The target was the bacterial putative isochorismatase family protein PncA.

Target sequence: MKKALLVIDMLNDFINPKGNLYIGESGEKIIPFIKERITEFRKNDKVIYLCDAHADDDKEFKDWPPHAIKGSWGAQVVDEIAPQPEDTVVEKKTYDGFIKTELESILEKENVSEIYVVGVLTNICVLYTSAHAKMLGYPVTVYRKGCASITPEKHEWALKEMSESLKIEVL

Starting binder sequence: MVEYYEELAKVVEKSNTFEEYWNAYKALPEEFYNTEGAAKYIAKFYKKGKVEEAREYARRIVRRMRLLQ

In silico complex, binder last:
Amino acid sequence: MKKALLVIDMLNDFINPKGNLYIGESGEKIIPFIKERITEFRKNDKVIYLCDAHADDDKEFKDWPPHAIKGSWGAQVVDEIAPQPEDTVVEKKTYDGFIKTELESILEKENVSEIYVVGVLTNICVLYTSAHAKMLGYPVTVYRKGCASITPEKHEWALKEMSESLKIEVL
Amino acid sequence: MVEYYEELAKVVEKSNTFEEYWNAYKALPEEFYNTEGAAKYIAKFYKKGKVEEAREYARRIVRRMRLLQ
């Protein structure tokens, strides 16, 4: 029985000051915590990166500046926590890391029993992916120190919603 | 951050052809690379002669970026 750490959208376009959708210093500040968690999980558990990977004509770009285009620098995980060969990378095209991806089948194949979550944004991809995992029946833990959003208010609101409504453990 | 998209939108409002648009965009300071994805997306409208659609898109992106703050 394994634990899985989901590392959500820690991509240059969101985290790097030169990124197309840079979220501010809060995204950079969570990197050391995430790096420590990745190192710990690599010992005996599974590390899975969930990464936006859009086609350059993605319909989402009607409402968002083009970002995280597959193959671009913006779609790469920030250098400080780059994936290693033993890690898994799952590309996604929506906020939810499960929709039309191999994530659920990977979790089943690896015999994952518990899910842990870090990444961005707390109130979007983190919230919706964590909610989906919980609805699939996984015990879910979200590390508050490993998540960030545009504002503290959106971050705290999302953590409260996950804890109170979804019964997700927030550490 | 939104200020970079606001400046891109000003370029789009003042430009009537792809050549005018692209030259004006490339003349922006290097720190405007944050908008390169949007700038290339907008260029597609100009290449199709869809100037007003380019302007509508640029305005919508500015509005979305403002809402993130």
């Amino acid at each position: 029985m394994k634990k899985a750490l989901l590392v959500i959208d820690m991509l240059n376009d969101f985290i790097n000051p030169k990124g197309n959708l840079y979220i501010g210093e809060s995204g950079e500040k969570i990197i050391p915590f995430i790096k420590e968690r990745i190192t710990e999980f690599r010992k005996n558990d599974k590390v899975i990166y969930l990464c936006d990977a859009h086609a350059d004509d993605d319909k989402e770009f009607k409402d968002w500046p083009p970002h995280a285009i597959k193959g671009s620098w913006g779609a790469q995980v920030v250098d400080e926590i780059a994936p290693q060969p033993e890690d898994t990378v799952v590309e996604k095209k929506t906020y939810d890391g499960f929709i039309k991806t191999e994530l659920e089948s990977i979790l089943e194949k690896e015999n994952v029993s518990e899910i842990y979550v870090v990444g961005v944004l707390t109130n979007i991809c983190v919230l919706y992916t964590s909610a989906h995992a919980k609805m699939l029946g996984y015990p879910v833990t979200v590390y508050r120190k490993g998540c960030a959003s545009i504002t503290p208010e959106k971050h705290e609101w999302a953590l409260k919603e996950m804890s109170e409504s979804l019964k997700i453990e927030v550490l | 951050m939104v200020e970079y998209y606001e400046e891109l939108a000003k370029v789009v409002e003042k430009s009537n052809t792809f050549e005018e648009y692209w030259n004006a965009y490339k003349a922006l300071p290097e720190e405007f690379y944050n908008t390169e994805g949007a700038a290339k997306y907008i260029a597609k409208f100009y290449k199709k002669g869809k100037v007003e659609e380019a302007r509508e898109y640029a305005r919508r992106i500015v509005r979305r970026m403002r809402l993130l703050q």

All structures and binding outcomes described here were predicted by computer rather than measured.

The first variant carried L67E, in helix 4 of the binder, where the leucine only grazed target K154. The replacement had a neutral influence on predicted binding, and the starting design remained the current lead. The glutamate also only grazed K154, so the opposite charges apparently brought no net benefit.

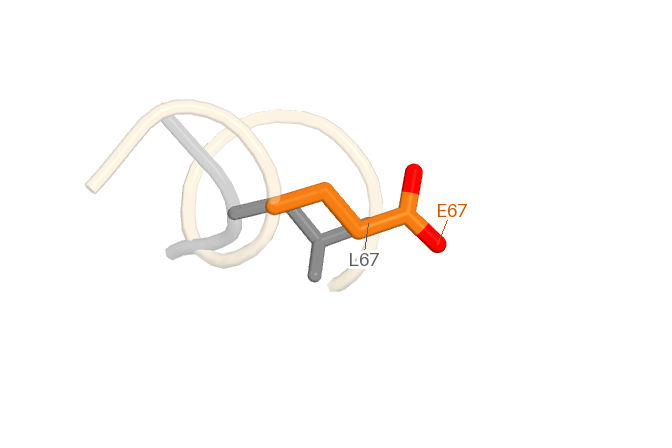
Binder replacement L67E, with the old side chain gray and the new one orange; target residues, blue elsewhere, are too distant to be drawn. The close-ups each come from a single predicted structure, whose polar contacts are dashed; the text follows the consensus of the predictions, so the two can differ.

R64N, also in helix 4, replaced an arginine that formed a salt bridge with target D63. The modelled variant looked like an improvement and became the current lead. Asparagine hydrogen-bonded to the backbone of D63 and packed against target W64, which binder M65 now reached too. A short polar side chain probably fitted this stretch better than a long charged one.

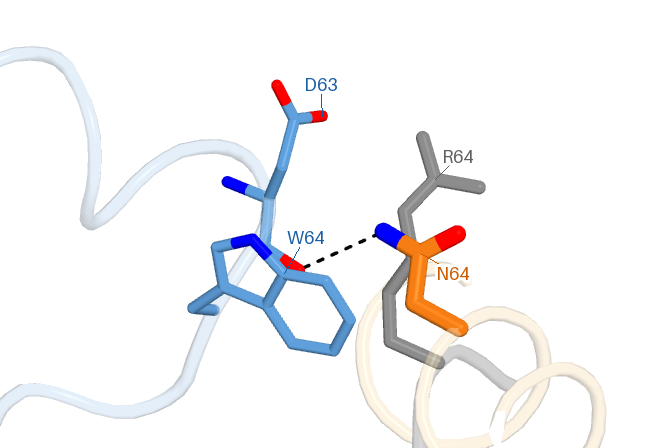
R64N with target D63 and W64.

G37A, in helix 3, replaced a glycine whose backbone hydrogen-bonded to target N20. In predicted binding, the variant was superior to the current lead and took its place. Alanine made only glancing contact with target N20 and P66, while binder M1 gained packing against N20. Because alanine favors helices more than glycine does, it may have steadied this segment.

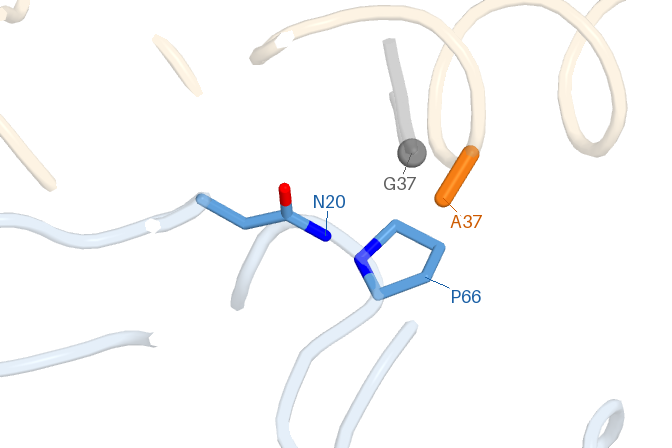
G37A with target N20 and P66.

M1I/N34M/A37I/Q69N altered both ends of the binder and helix 3. M1 had packed against target N20, and N34 had hydrogen-bonded to the backbone of target P17 and G19 while resting against K18. A37 had brushed target N20 and P66, and Q69 had brushed I150, T151 and K154. Predicted target engagement fell sharply, and the model could no longer place the binder reliably. Methionine cannot reproduce the hydrogen bonds of an asparagine amide, and isoleucine may have crowded position 37, but no single replacement could be blamed.

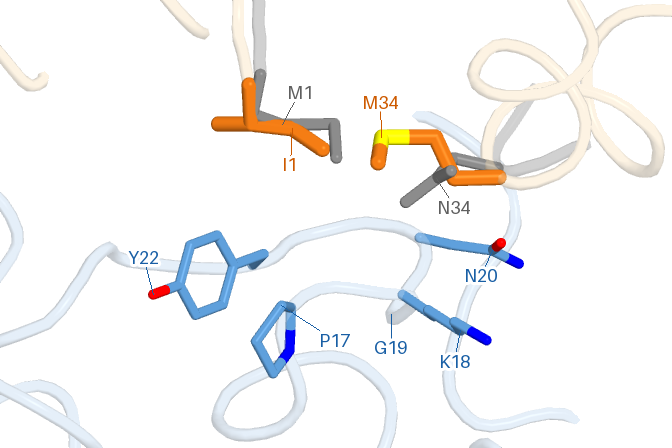
N34M and M1I with target P17, K18, G19, N20 and Y22.

Y33G/E36R/A37G/Y46F lay entirely in helix 3. Of the original residues, only A37 had touched the target consistently, and then lightly, at N20 and P66. Predicted affinity decreased greatly. G33, R36 and G37 all skimmed target N20, and F46 made no lasting contact. Binder M1 lost its packing against target N20, as did N34 against K18. The two glycines may have loosened the helix, although the replacements were not separated here.

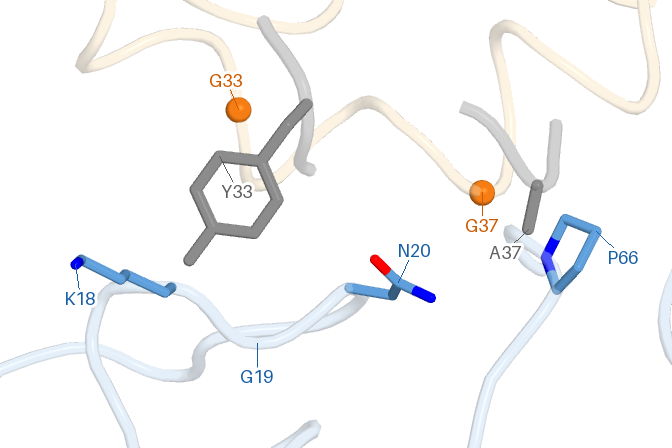
A37G and Y33G with target K18, G19, N20 and P66.

Y5K, in helix 1, replaced a tyrosine that hydrogen-bonded to the backbone of target N20 and packed against P65. The change was predicted to disfavor binding. Lysine kept both interactions, but binder M1 lost contact with target N20, and the hydrogen bonds from binder N34 to target G19 and binder L67 to target K154 disappeared. A flexible chain perhaps supported the surrounding interface less well than a rigid ring.

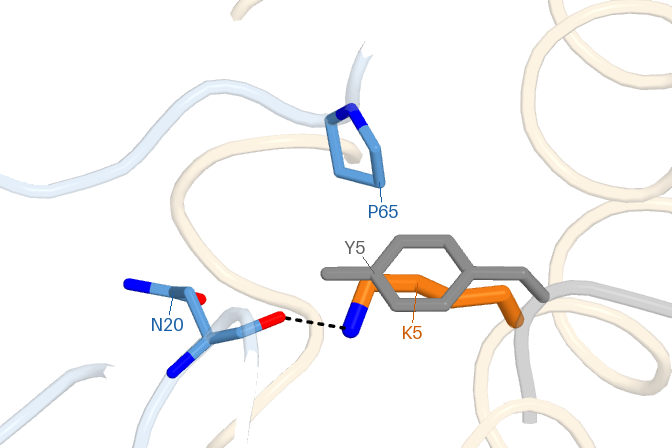
Y5K with target N20 and P65.

Y33F/T35V/K50E/R55K changed two residues in helix 3, one in the following loop and one in helix 4, none previously in steady contact with the target. The prediction showed a step forward, and this variant became the current lead. F33 packed against target K18, while the other three still made no lasting contact. A phenyl ring can lie along the hydrocarbon part of a lysine, which offered one explanation, but the gain could be credited only to the set.

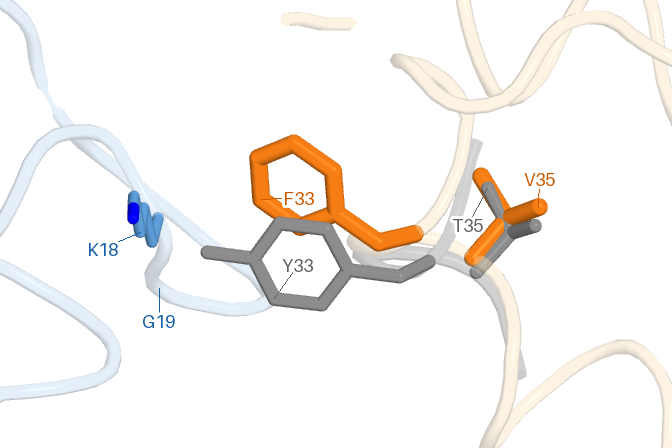
Y33F and T35V with target K18 and G19.

M65A, in helix 4, replaced a methionine packed against target L21, W64 and P65. The modelled binder was far inferior to the current lead. Alanine scarcely reached W64, binder M1 shifted from target Y22 to L21, and binder N34 lost its hydrogen bonds to target P17 and K18. A methyl group was probably too small to cover this hydrophobic patch.

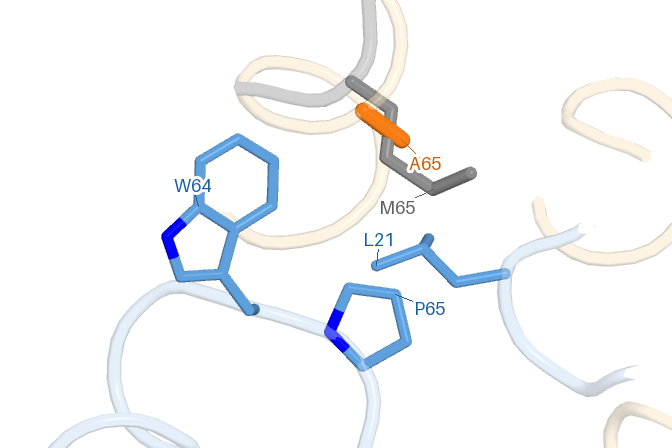
M65A with target L21, W64 and P65.

Y41I, in helix 3, replaced a tyrosine lying against target F61 and P66. Computed engagement of the target was greatly reduced. Isoleucine kept contact with P66, against which binder A37 now also packed, but lost F61. The shorter, branched side chain seemed unable to span the surface that the ring had covered.

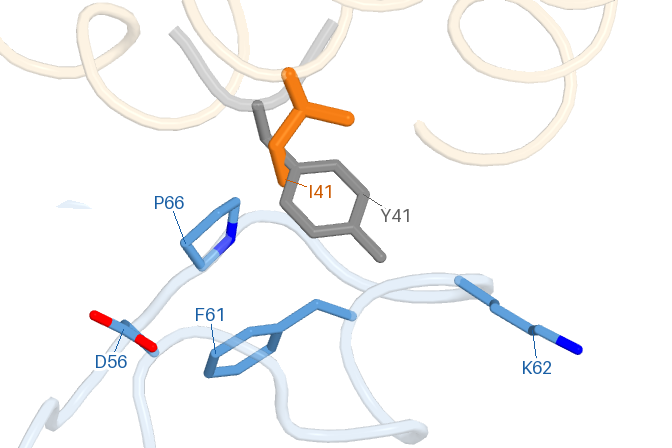
Y41I with target D56, F61, K62 and P66.

I61K, in helix 4, replaced an isoleucine resting on target W64 and P65. Predicted affinity dropped steeply, and no dependable bound arrangement emerged. Placing a charge against these nonpolar rings would probably be costly, since lysine would have to shed water without an assured partner.

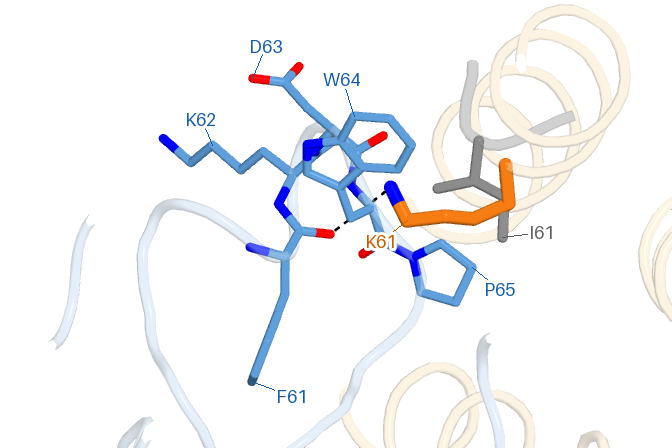
I61K with target F61, K62, D63, W64 and P65.

Y41M again replaced the tyrosine that contacted target F61 and P66. It disfavored binding in the model. Methionine reached both residues, and binder A37 gained packing against P66. Reach alone was therefore apparently insufficient, and a flat aromatic ring may have matched the phenylalanine and proline better than a flexible chain.

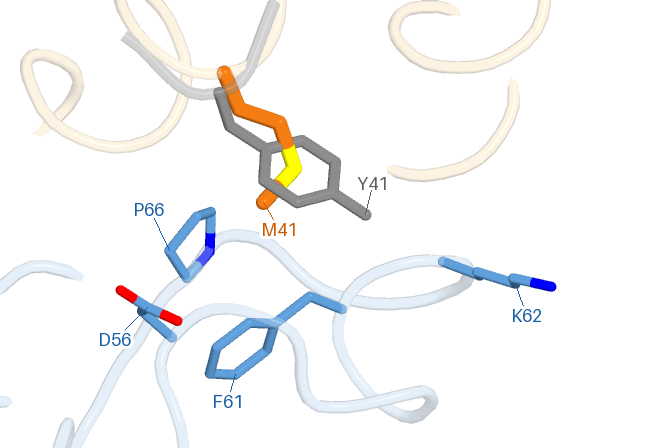
Y41M with target D56, F61, K62 and P66.

Y41V put valine at the same site beside target F61 and P66. The prediction was a step backward. Valine and binder A37 packed against P66, but position 41 no longer reached F61, and binder Y57 lost its hydrogen bond to the F61 backbone. This again suggested a preference for the ring, though the contacts did not explain why valine fared less badly than isoleucine.

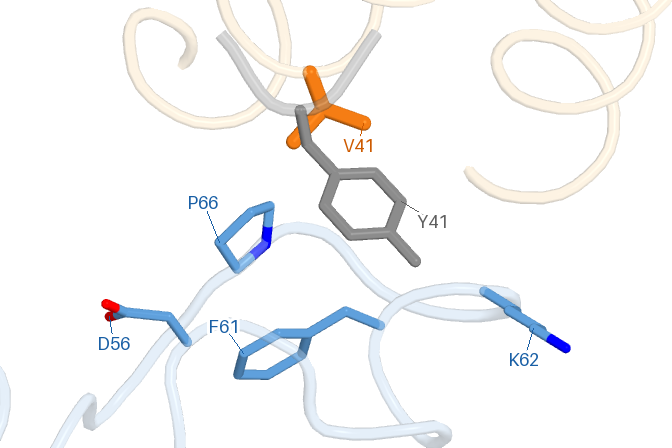
Y41V with target D56, F61, K62 and P66.

N64L replaced the binder asparagine that hydrogen-bonded to the backbone of target D63 and packed against W64. In predicted binding, the variant fell far below the current lead. Leucine packed against target W64 and P65 but could not supply the hydrogen bond. Binder R60 also lost a salt bridge with target D63, and binder M1 and N34 lost contacts with target Y22 and P17, respectively. Extra nonpolar contact apparently could not make up for the polar interactions.

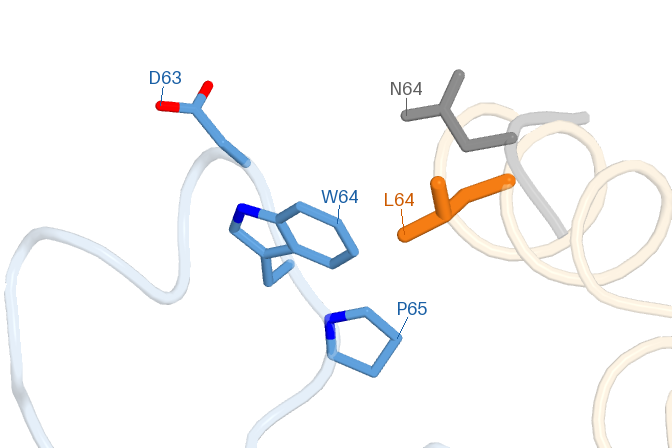
N64L with target D63, W64 and P65, the old binder being overlaid on the new pose.

M1H replaced the binder's N-terminal methionine, which lay against target N20 and Y22. Modelled engagement was much weaker. Histidine retained only Y22, and binder N34 lost its hydrogen bonds to the backbone of target P17, K18 and G19. The stiffer, more polar ring may have disturbed how the binder sat along this whole loop.

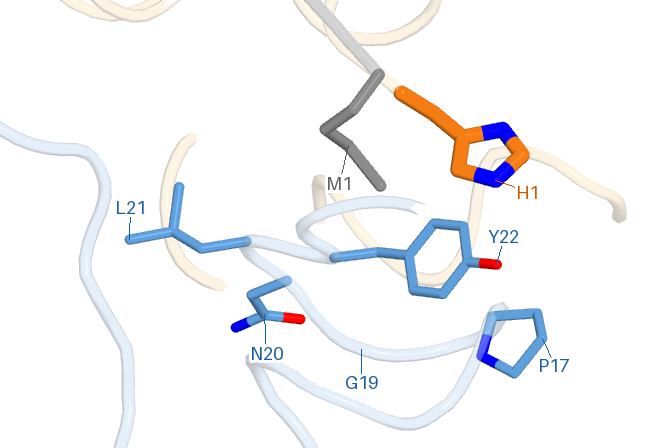
M1H with target P17, G19, N20, L21 and Y22.

N64V returned to the binder asparagine that engaged the target D63 backbone and W64. Predicted affinity decreased markedly, leaving the binder's placement uncertain. Like leucine, valine has no side-chain hydrogen-bond donor, which strengthened the inference that this position needed a compact polar group.

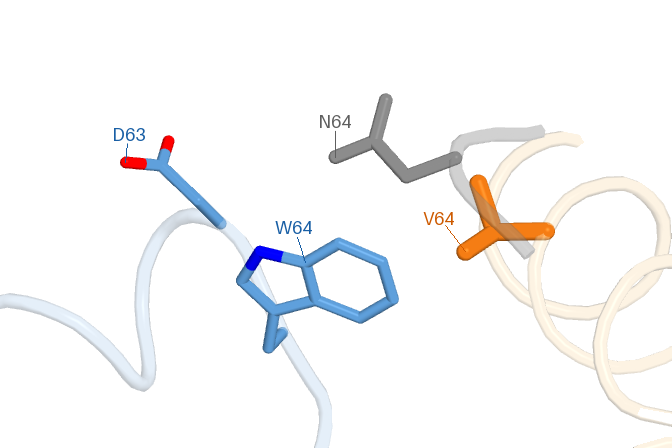
N64V with target D63 and W64.

F33L/R60N/I61F/L67I altered helices 3 and 4. F33 had packed against target K18, and I61 against target W64 and P65. R60 had hydrogen-bonded to the target K62 backbone and formed a salt bridge with D63, while the L67 backbone had hydrogen-bonded to target K154. The combination was predicted to disfavor binding strongly. L33 lost K18, and N60 kept the K62 bond but exchanged the salt bridge for a hydrogen bond. F61 and I67 of the binder preserved their predecessors' contacts, yet binder Y41 lost target F61. Any of these losses, or crowding by the new phenylalanine, might have contributed.

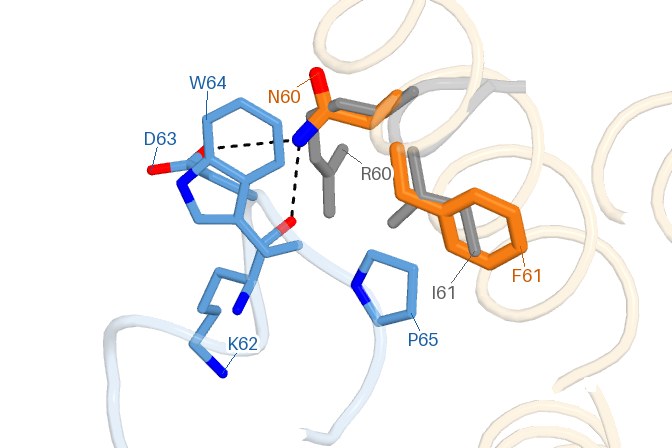
I61F and R60N with target K62, D63, W64 and P65.

Y5W replaced the helix 1 tyrosine that bonded to the target N20 backbone and rested on P65. In the model, it looked like a setback. Tryptophan still packed against P65 but lost the hydrogen bond. Taken with Y5K, this suggested that tyrosine suited the site by combining a ring with a well-placed hydroxyl.

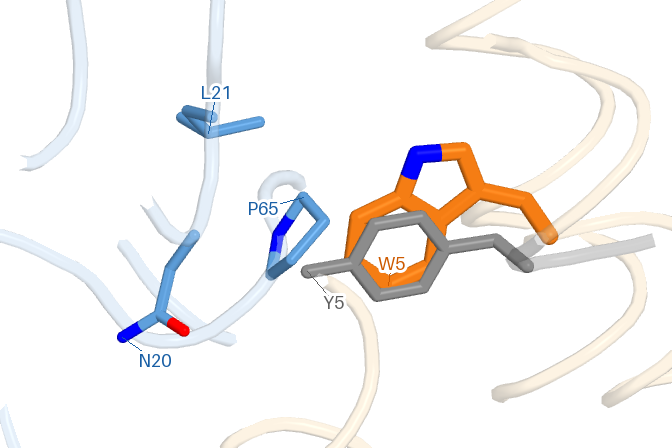
Y5W with target N20, L21 and P65.

The best design overall carried Y33F/T35V/G37A/K50E/R55K/R64N. It was predicted to bind far better than the starting design, and its interface was modelled with confidence.

Final binder sequence: MVEYYEELAKVVEKSNTFEEYWNAYKALPEEFFNVEAAAKYIAKFYKKGEVEEAKEYARRIVRNMRLLQ

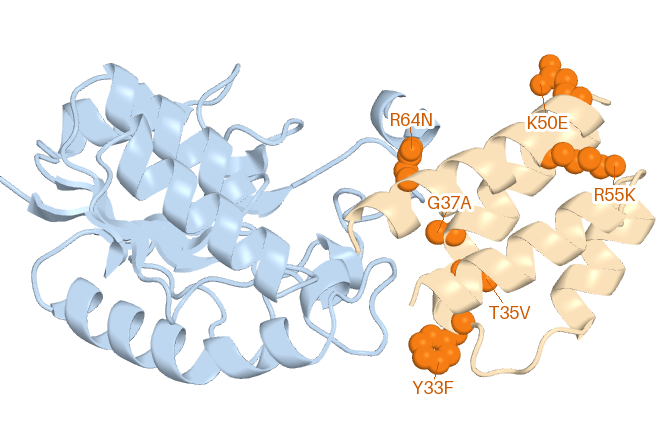
The final complex, with the target pale blue, the binder pale orange and side chains that differ from the start shown as orange spheres.

The predictions favored a binder that engaged two stretches of the target, P17 to Y22 and F61 to P66, by combining nonpolar packing with hydrogen bonds to the target backbone. Along the first, they favored methionine at binder position 1, tyrosine at 5 and alanine rather than glycine at 37. Binder N34 bonded to the loop backbone and F33 lay against target K18, although neither was varied alone.

Along the second stretch, they favored tyrosine at binder position 41 against target F61 and P66, and substantial hydrophobic side chains, I61 and M65, over target W64 and P65. Binder position 64 did best with a small polar amide directed at the target D63 backbone. Binder Y57, R60 and L68 added contacts with the target F61 backbone, D63 and I150, respectively, but their individual worth was untested, and position 67 tolerated glutamate. The predictions argued against a charge at binder position 61, a much smaller side chain at 65, aliphatic residues at 41 or 64, histidine at 1, and lysine or tryptophan at 5.